Side-chain edits to a minibinder against a HEPN domain-containing protein

The target is a HEPN domain-containing protein from Actinomycetes, and the sequence used may be one domain of it. The binding site is a largely helical surface with several prolines, a group of hydrophobic side chains and a few charged residues.

Target sequence: MSGPAGADVVRRLLEERRLQSVPADRAAASALLEAAARHLDSALVVADSDPDGAYTMLYDAARKSLAALLQVQGLRATSRGGHVAVQLAIEAQFPDPPPRTAFRPFGRLRTIRNRVEYDPVSPVDSDDVRAEHAAATRMHAMAASLHSDMPPFPA

Starting minibinder, 84 residues: MEWFSAKMYKNIFITYLKLLYAEKEEGNKKAVEYTLKALEAAAEQVKLSMSDEDRKRIDELIERLKNGDFDDEIKAELIRIVRK

The two are predicted to dock like this:
């Protein structure tokens, strides 16, 4: 089956109502990327005193960075699809480096953030936060670089 | 049909180059390691549109970065070549 990378996966997510169509909106995507940048800055401020909070901010930055690309495409995850739908859509559409490499850590970030949210003993320390901050920063930089020229998702 | 353009890969390369230098200044050795690998991947794409001479120069300058040489003139020269 021929077509743009990951188109079949995105169409299936739409059919399953894990993604929804919304107006493609570059200004909204830019706003998401700006918010993500603020989260990255805030995470470093609190990395030593509140590594759990810092990690949550890093994850939100990563999620908003990927969501910005979907917003350019006219796509949004539904409550049914959650953050997994964001991950699946981006992974399928960017099978090659450098974007694949930048986006690959998202799954790990989501898994660890789930543990941070529910585990009474923190699974992360400030060194983990700083390592993941670098990964989230690369994710954000990649999304920012792509979003300017990325076309809407074809109907 | 490729929606990625030479301009897009150049933007990615320059963005990661600037990030690499910022991470070096911060003393974040692990970040430097990962960002350098990403820069190399972007360089492979950028080089597809470059002359043989410019490809060799990019390789030389990236090798200096890999060996720990973060002279500001390396950053400036890489940006100049990529923006040709």
């Amino acid at each position: 089956m021929s077509g743009p990378a990951g188109a079949d996966v995105v169409r299936r997510l739409l059919e399953e109502r894990r993604l929804q169509s919304v107006p493609a909106d570059r200004a909204a995507a830019s706003a998401l990327l700006e918010a993500a940048a603020r989260h990255l800055d805030s995470a470093l401020v609190v990395a030593d005193s509140d590594p759990d909070g810092a990690y949550t901010m890093l994850y939100d930055a990563a999620r908003k960075s990927l969501a910005a690309l979907l917003q350019v495409q006219g796509l949004r995850a539904t409550s049914r699809g959650g953050h997994v739908a964001v991950q699946l859509a981006i992974e399928a559409q960017f099978p090659d480096p450098p974007p694949r490499t930048a986006f690959r850590p998202f799954g790990r970030l989501r898994t660890i953030r789930n543990r941070v949210e529910y585990d009474p003993v923190s699974p992360v320390d400030s060194d983990d936060v700083r390592a993941e901050h670098a990964a989230a920063t690369r994710m954000h930089a990649m999304a920012a670089s792509l979003h300017s020229d990325m076309p809407p998702f074809p109907a | 049909m490729e929606w990625f353009s030479a301009k897009m890969y150049k933007n990615i390369f320059i963005t990661y180059l600037k990030l690499l230098y910022a991470e070096k200044e911060e003393g974040n050795k692990k970040a430097v390691e990962y960002t350098l690998k990403a820069l190399e991947a972007a360089a492979e794409q950028v080089k597809l549109s470059m002359s043989d001479e410019d490809r060799k120069r990019i390789d030389e300058l990236i090798e200096r970065l890999k060996n720990g040489d973060f002279d500001d003139e390396i950053k400036a020269e890489l940006i100049r070549i990529v923006r040709k």

All structures and effects described here are a model's predictions and have not been verified by experiment. Each candidate is made from the incumbent, the best design so far, and compared with it.

1. The edit p.Ala42Gln lengthens a residue in binder helix 2 that only grazes target Pro98. It is expected to hurt greatly, and the starting design remains the incumbent. The model finds no reliable placement for the candidate, possibly because glutamine needs more room than is available beside the proline ring.

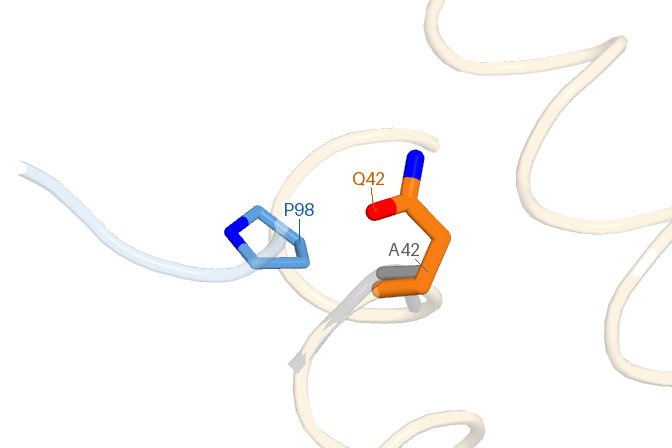
Binder edit p.Ala42Gln beside target Pro98, with the old side chain in gray, the new one in orange and the target in blue. Dashes in these pictures mark polar contacts in a single prediction; a bond that most other predictions lack is treated as absent in the text.

2. In p.Leu19Lys + p.Ala41Phe, the original helix 1 leucine rests against target Thr137 and Arg138, and the helix 2 alanine against target Pro98. This candidate is far less likely to bind, by the model, and is dropped. Its bound position is uncertain. Lysine may repel the arginine, or phenylalanine may crowd the proline, but the two effects cannot be separated.

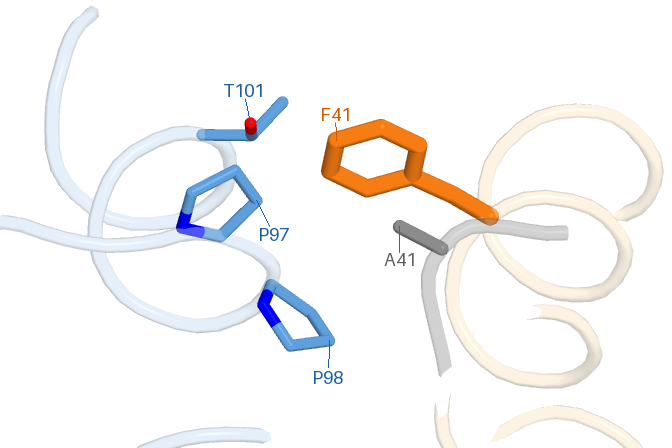
Binder edit p.Ala41Phe with target Pro97, Pro98 and Thr101.

3. The edit p.Tyr34Trp enlarges a helix 2 aromatic residue that lies against target Arg138. The predicted effect is about neutral, so tyrosine stays. Tryptophan meets the same arginine, which suggests that either ring offers it an adequate flat surface.

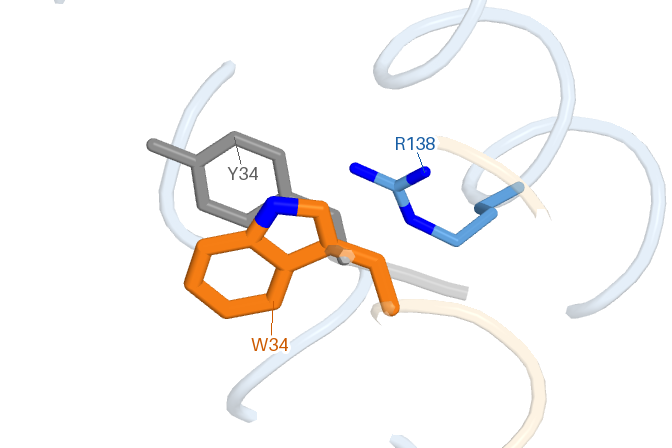
Binder edit p.Tyr34Trp next to target Arg138.

4. Binder Ala31, in helix 2, lightly brushes target Ala134 and Arg138, and p.Ala31Tyr replaces its methyl group with a large aromatic side chain. The predicted effect is strongly negative, and the edit is discarded. No dependable complex emerges, perhaps because the ring is too bulky for this edge of the site.

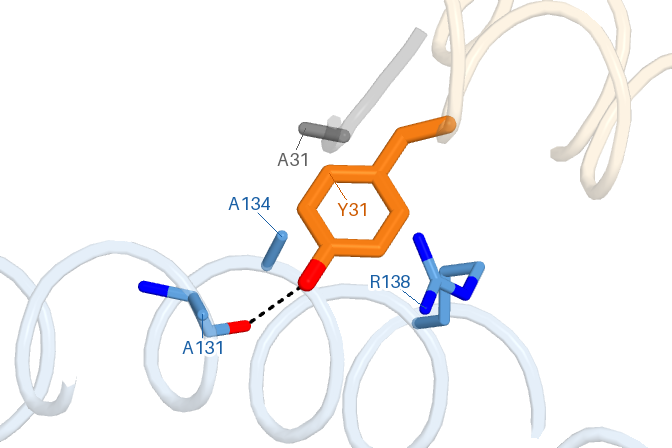
Binder edit p.Ala31Tyr with target Ala131, Ala134 and Arg138.

5. Two helix 1 residues change in p.Tyr9Glu + p.Glu23Ser: the tyrosine lies on target Pro98, whereas the glutamate has no steady target partner. The pair is expected to hurt severely and is not kept. The model cannot settle on a bound arrangement. Aromatic rings pack well against proline, so replacing one with a carboxylate is a plausible cause, although the serine may contribute.

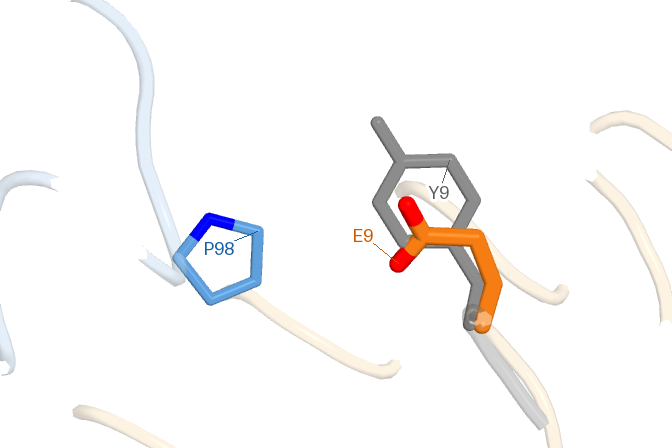
Binder edit p.Tyr9Glu near target Pro98, with the candidate overlaid on the incumbent's pose.

6. The edit p.Trp3Phe shrinks a residue in the binder's N-terminal loop that contacts target Phe94, Met150 and Pro151. By the model, the candidate is about as likely to bind as the incumbent, which stays. Phenylalanine retains only the Pro151 contact, and the contacts do not explain why losing the others costs so little.

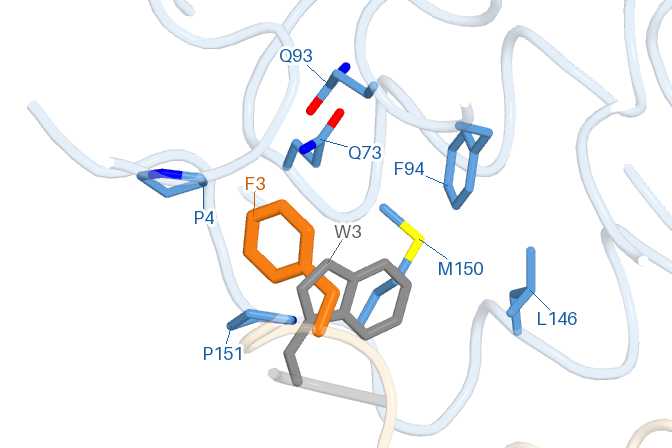
Binder edit p.Trp3Phe among target residues including Phe94, Met150 and Pro151.

7. The candidate p.Ile12Thr + p.Tyr16Phe alters the middle of helix 1. Binder Ile12 contacts target Met142, while binder Tyr16 lies against target Arg138, Ala141 and Met142 and hydrogen-bonds to the Arg138 backbone. A large negative effect is predicted, and both edits are set aside. The complex is poorly defined. Either a smaller, more polar residue at position 12 or the loss of the tyrosine hydroxyl could be responsible.

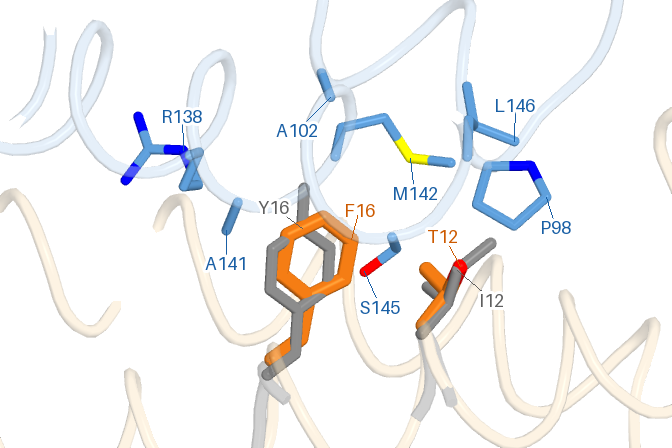
Binder edits p.Ile12Thr + p.Tyr16Phe with target residues including Arg138, Ala141 and Met142.

8. In p.Met8Ile + p.Ala31Gln, the original helix 1 methionine contacts target Asp149, and the alanine sits just within reach of target Ala134 and Arg138. The model makes this candidate much less likely to bind, leaving the incumbent unchanged. New contacts cannot be assigned reliably. Branched isoleucine may lack methionine's reach, or glutamine may be too long for position 31, but neither edit is tested alone.

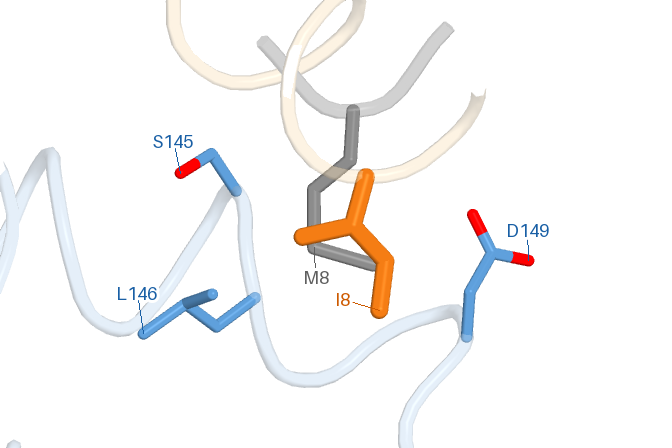
Binder edit p.Met8Ile with target Ser145, Leu146 and Asp149.

9. Here p.Ile12Thr is made by itself, replacing the isoleucine that meets target Met142. It is expected to hurt greatly, and isoleucine is retained. Again there is no trustworthy bound structure. Threonine keeps the branched shape but offers less hydrocarbon and adds a hydroxyl, probably a poor match for methionine. This edit is enough to account for candidate 7, so the effect of p.Tyr16Phe remains unknown.

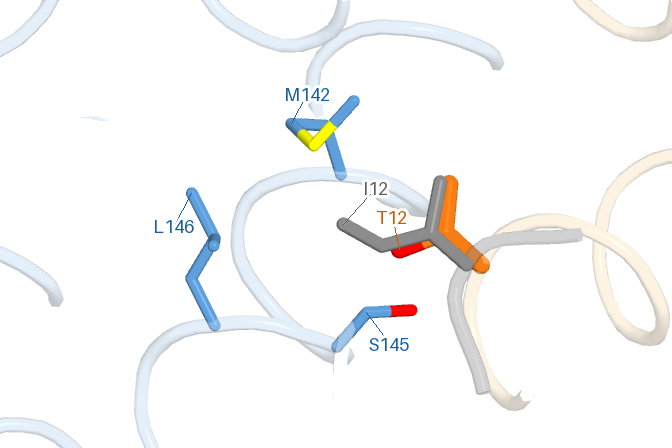
Binder edit p.Ile12Thr with target Met142, Ser145 and Leu146.

10. The edit p.Ala31Asp places an acid where alanine skims target Ala134 and Arg138. Little change is predicted, and it is not adopted. Aspartate contacts Ala134 and forms a salt bridge with Arg138, but binder Tyr16 loses its packing against that arginine and binder Leu19 leaves target Thr137. The gains and losses may cancel. Compared with tyrosine, a short acid appears easier to accommodate here.

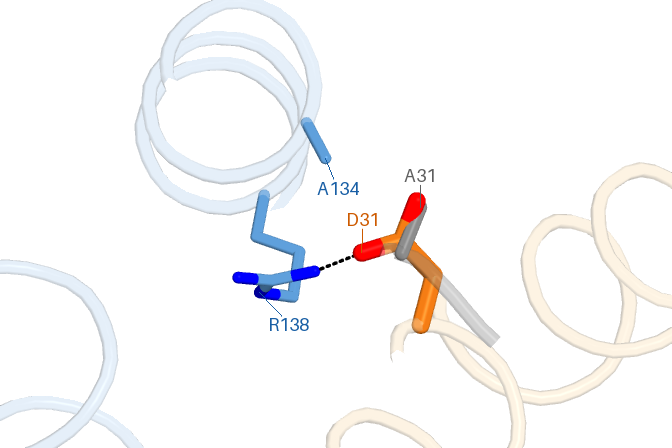
Binder edit p.Ala31Asp beside target Ala134 and Arg138.

11. The edit p.Glu23Arg reverses the charge of a helix 1 residue that has no consistent target contact in the incumbent. Binding becomes far less likely, by the model, and glutamate stays. The candidate cannot be placed with confidence, and no lost contact explains the result. Repulsion from nearby target Arg138 is possible. So is the loss of a longer-range attraction, which would also apply to the serine in candidate 5.

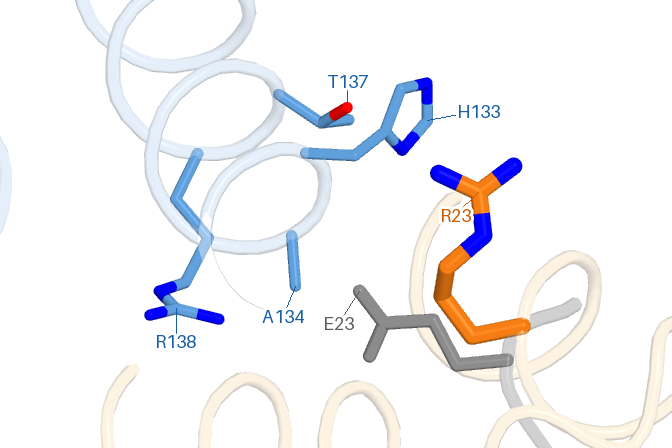
Binder edit p.Glu23Arg with target His133, Ala134, Thr137 and Arg138.

12. Binder Gln45, in helix 2, makes marginal contact with target Pro98, and p.Gln45Met makes it nonpolar. This is expected neither to help nor to hurt appreciably, so the starting design is still the incumbent. Methionine touches the proline just as lightly, suggesting that the position is too peripheral for added hydrophobicity to matter.

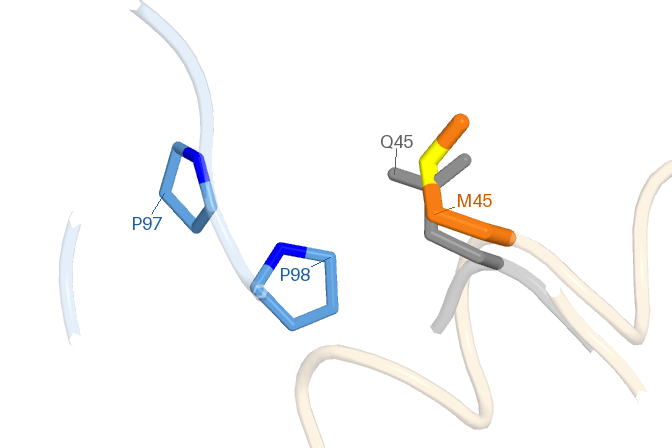
Binder edit p.Gln45Met near target Pro97 and Pro98.

13. The edit p.Met1Ser puts a small polar residue at the binder's N terminus, where methionine has no stable target contact. The predicted effect is positive, and this candidate becomes the incumbent. Serine also lacks a steady partner, although binder Ile12 now reaches target Pro98. The benefit may come from a small shift in how the binder sits, since direct contacts at position 1 do not explain it.

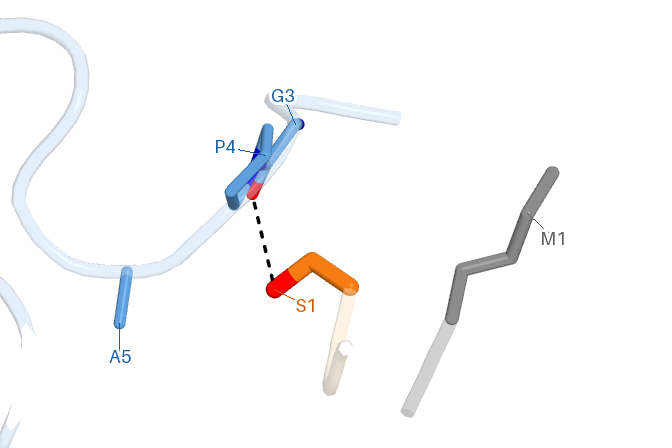
Binder edit p.Met1Ser with target Gly3, Pro4 and Ala5.

14. On the Ser1 background, p.Phe4Ile replaces a loop aromatic that contacts target Phe94, Pro99 and Leu146. The edit is expected to help greatly and is carried forward. Isoleucine keeps only Phe94, and binder Ile12 loses target Pro98. However, binder Trp3 gains contact with target Pro4 and a hydrogen bond to the target Gln93 backbone, and binder Met8 reaches target Met150. The smaller side chain may let its neighbours settle closer to the target.

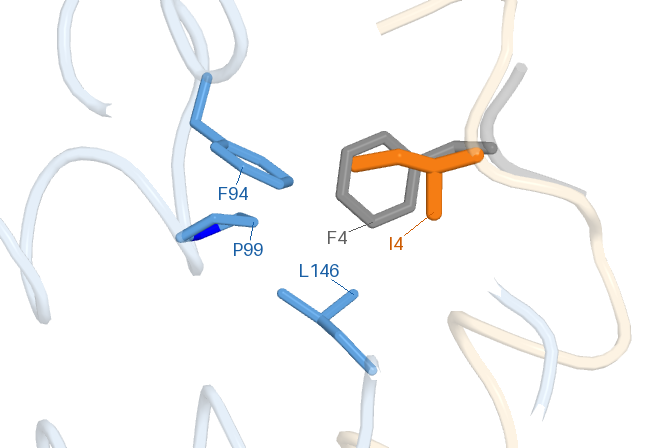
Binder edit p.Phe4Ile with target Phe94, Pro99 and Leu146.

15. The candidate p.Ser5Asn + p.Ala38Ile changes a loop serine with no regular target partner and a helix 2 alanine that grazes target Pro98. It is more likely to bind, by the model, and both edits join the incumbent. Asn5 makes no steady contact, whereas Ile38 fits against target Thr101, Ala102 and Arg138. Binder Tyr16 adds a hydrogen bond to the target Met142 backbone, binder Trp3 trades target Pro4 and Gln93 for Leu146 and Asp149, and binder Ile4 leaves target Phe94. Isoleucine plausibly fills space that alanine leaves empty, but neither edit can be credited alone.

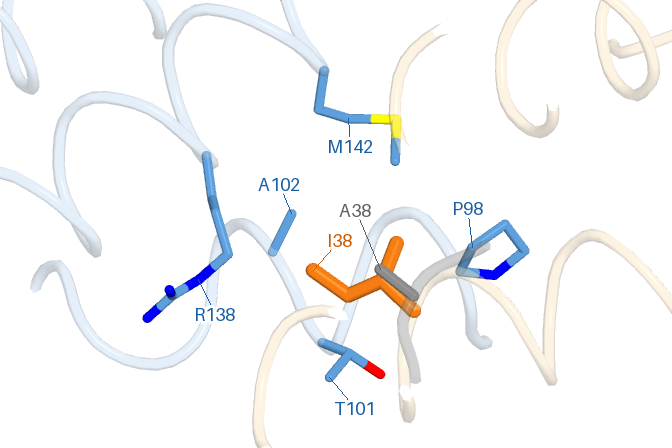
Binder edit p.Ala38Ile with target Pro98, Thr101, Ala102, Arg138 and Met142.

16. The edit p.Tyr9Val removes the helix 1 ring that rests on target Pro98. Its predicted effect is negative, and tyrosine is kept. Valine has no lasting target contact, binder Trp3 shifts from target Leu146 and Asp149 toward Pro4, Ala5 and Gln93, and binder Glu23 loses the salt bridge to target Arg138 that the incumbent now has. Valine is probably too short to reach the proline, and a preference for a ring here also fits candidate 5.

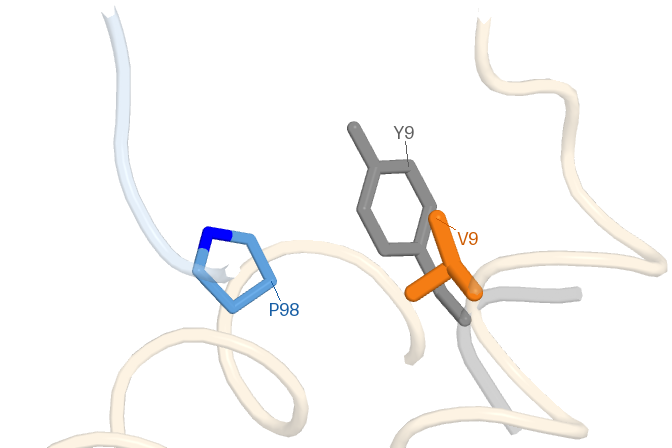
Binder edit p.Tyr9Val beside target Pro98.

17. In p.Met8Tyr + p.Ile12Gln, both on helix 1, the incumbent's methionine contacts target Leu146 and Asp149, and its isoleucine contacts target Met142. The pair is expected to hurt and is not adopted. Tyr8 keeps only Leu146, while Gln12 touches target Pro98 and Met142 and hydrogen-bonds to target Ser145. Binder Ile4 loses its contact with target Leu146. The new hydrogen bond may not repay the cost of burying an amide, although the tyrosine could equally be at fault.

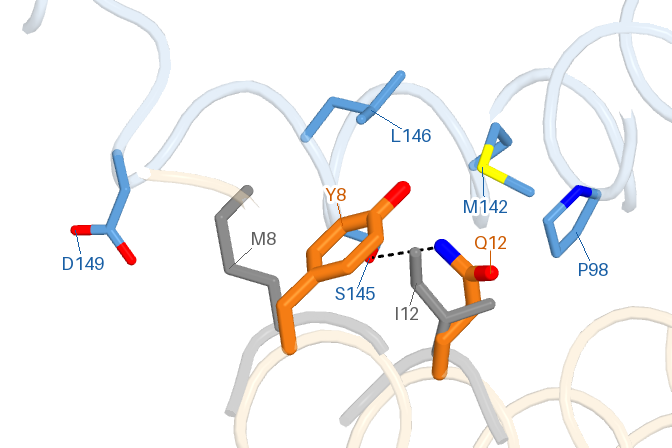
Binder edits p.Met8Tyr + p.Ile12Gln with target Pro98, Met142, Ser145, Leu146 and Asp149.

The best design overall is candidate 15, carrying p.Met1Ser + p.Phe4Ile + p.Ser5Asn + p.Ala38Ile. By the model, it is far more likely to bind than the starting design, and its interface is predicted with confidence.

Final sequence: SEWINAKMYKNIFITYLKLLYAEKEEGNKKAVEYTLKILEAAAEQVKLSMSDEDRKRIDELIERLKNGDFDDEIKAELIRIVRK

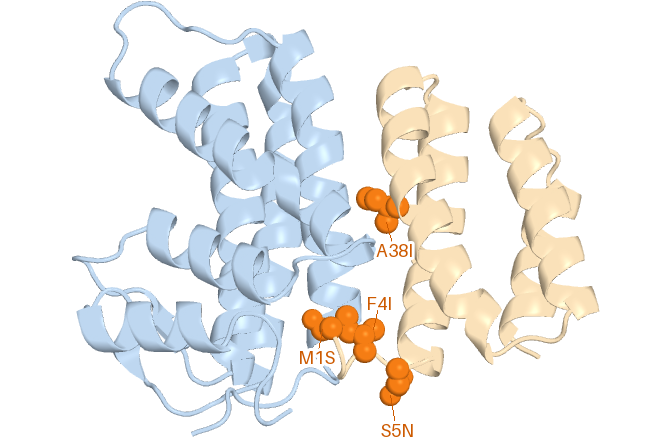
The whole final complex, with the target in pale blue, the binder in pale orange and side chains that differ from the start as orange spheres.

For this target, the predictions favor a mostly hydrophobic face on binder helix 1: Met8 against target Leu146 and Asp149, aromatic Tyr9 on target Pro98, nonpolar Ile12 on target Met142, and Leu19 on target Thr137 and Arg138. Binder Tyr16 adds hydrogen bonds to the target backbone, although its hydroxyl is never tested alone. Around target Arg138, the favored binder has an acid at position 23, an aromatic ring at 34 and isoleucine at 38, the last supported only together with Asn5. In the binder loop, the predictions favor serine at position 1, which in the final design hydrogen-bonds to the target Gln93 backbone, tryptophan or phenylalanine at 3, and isoleucine over phenylalanine at 4.

The predictions disfavor threonine at binder position 12, loss of the ring at 9, arginine at 23, tyrosine at 31 and glutamine at 42. Paired edits also suggest caution with replacing Met8, adding positive charge at 19 or adding bulk at 41. A new salt bridge or hydrogen bond brings no predicted gain in candidates 10 and 17, so the fit of the whole hydrophobic face appears to be the better guide.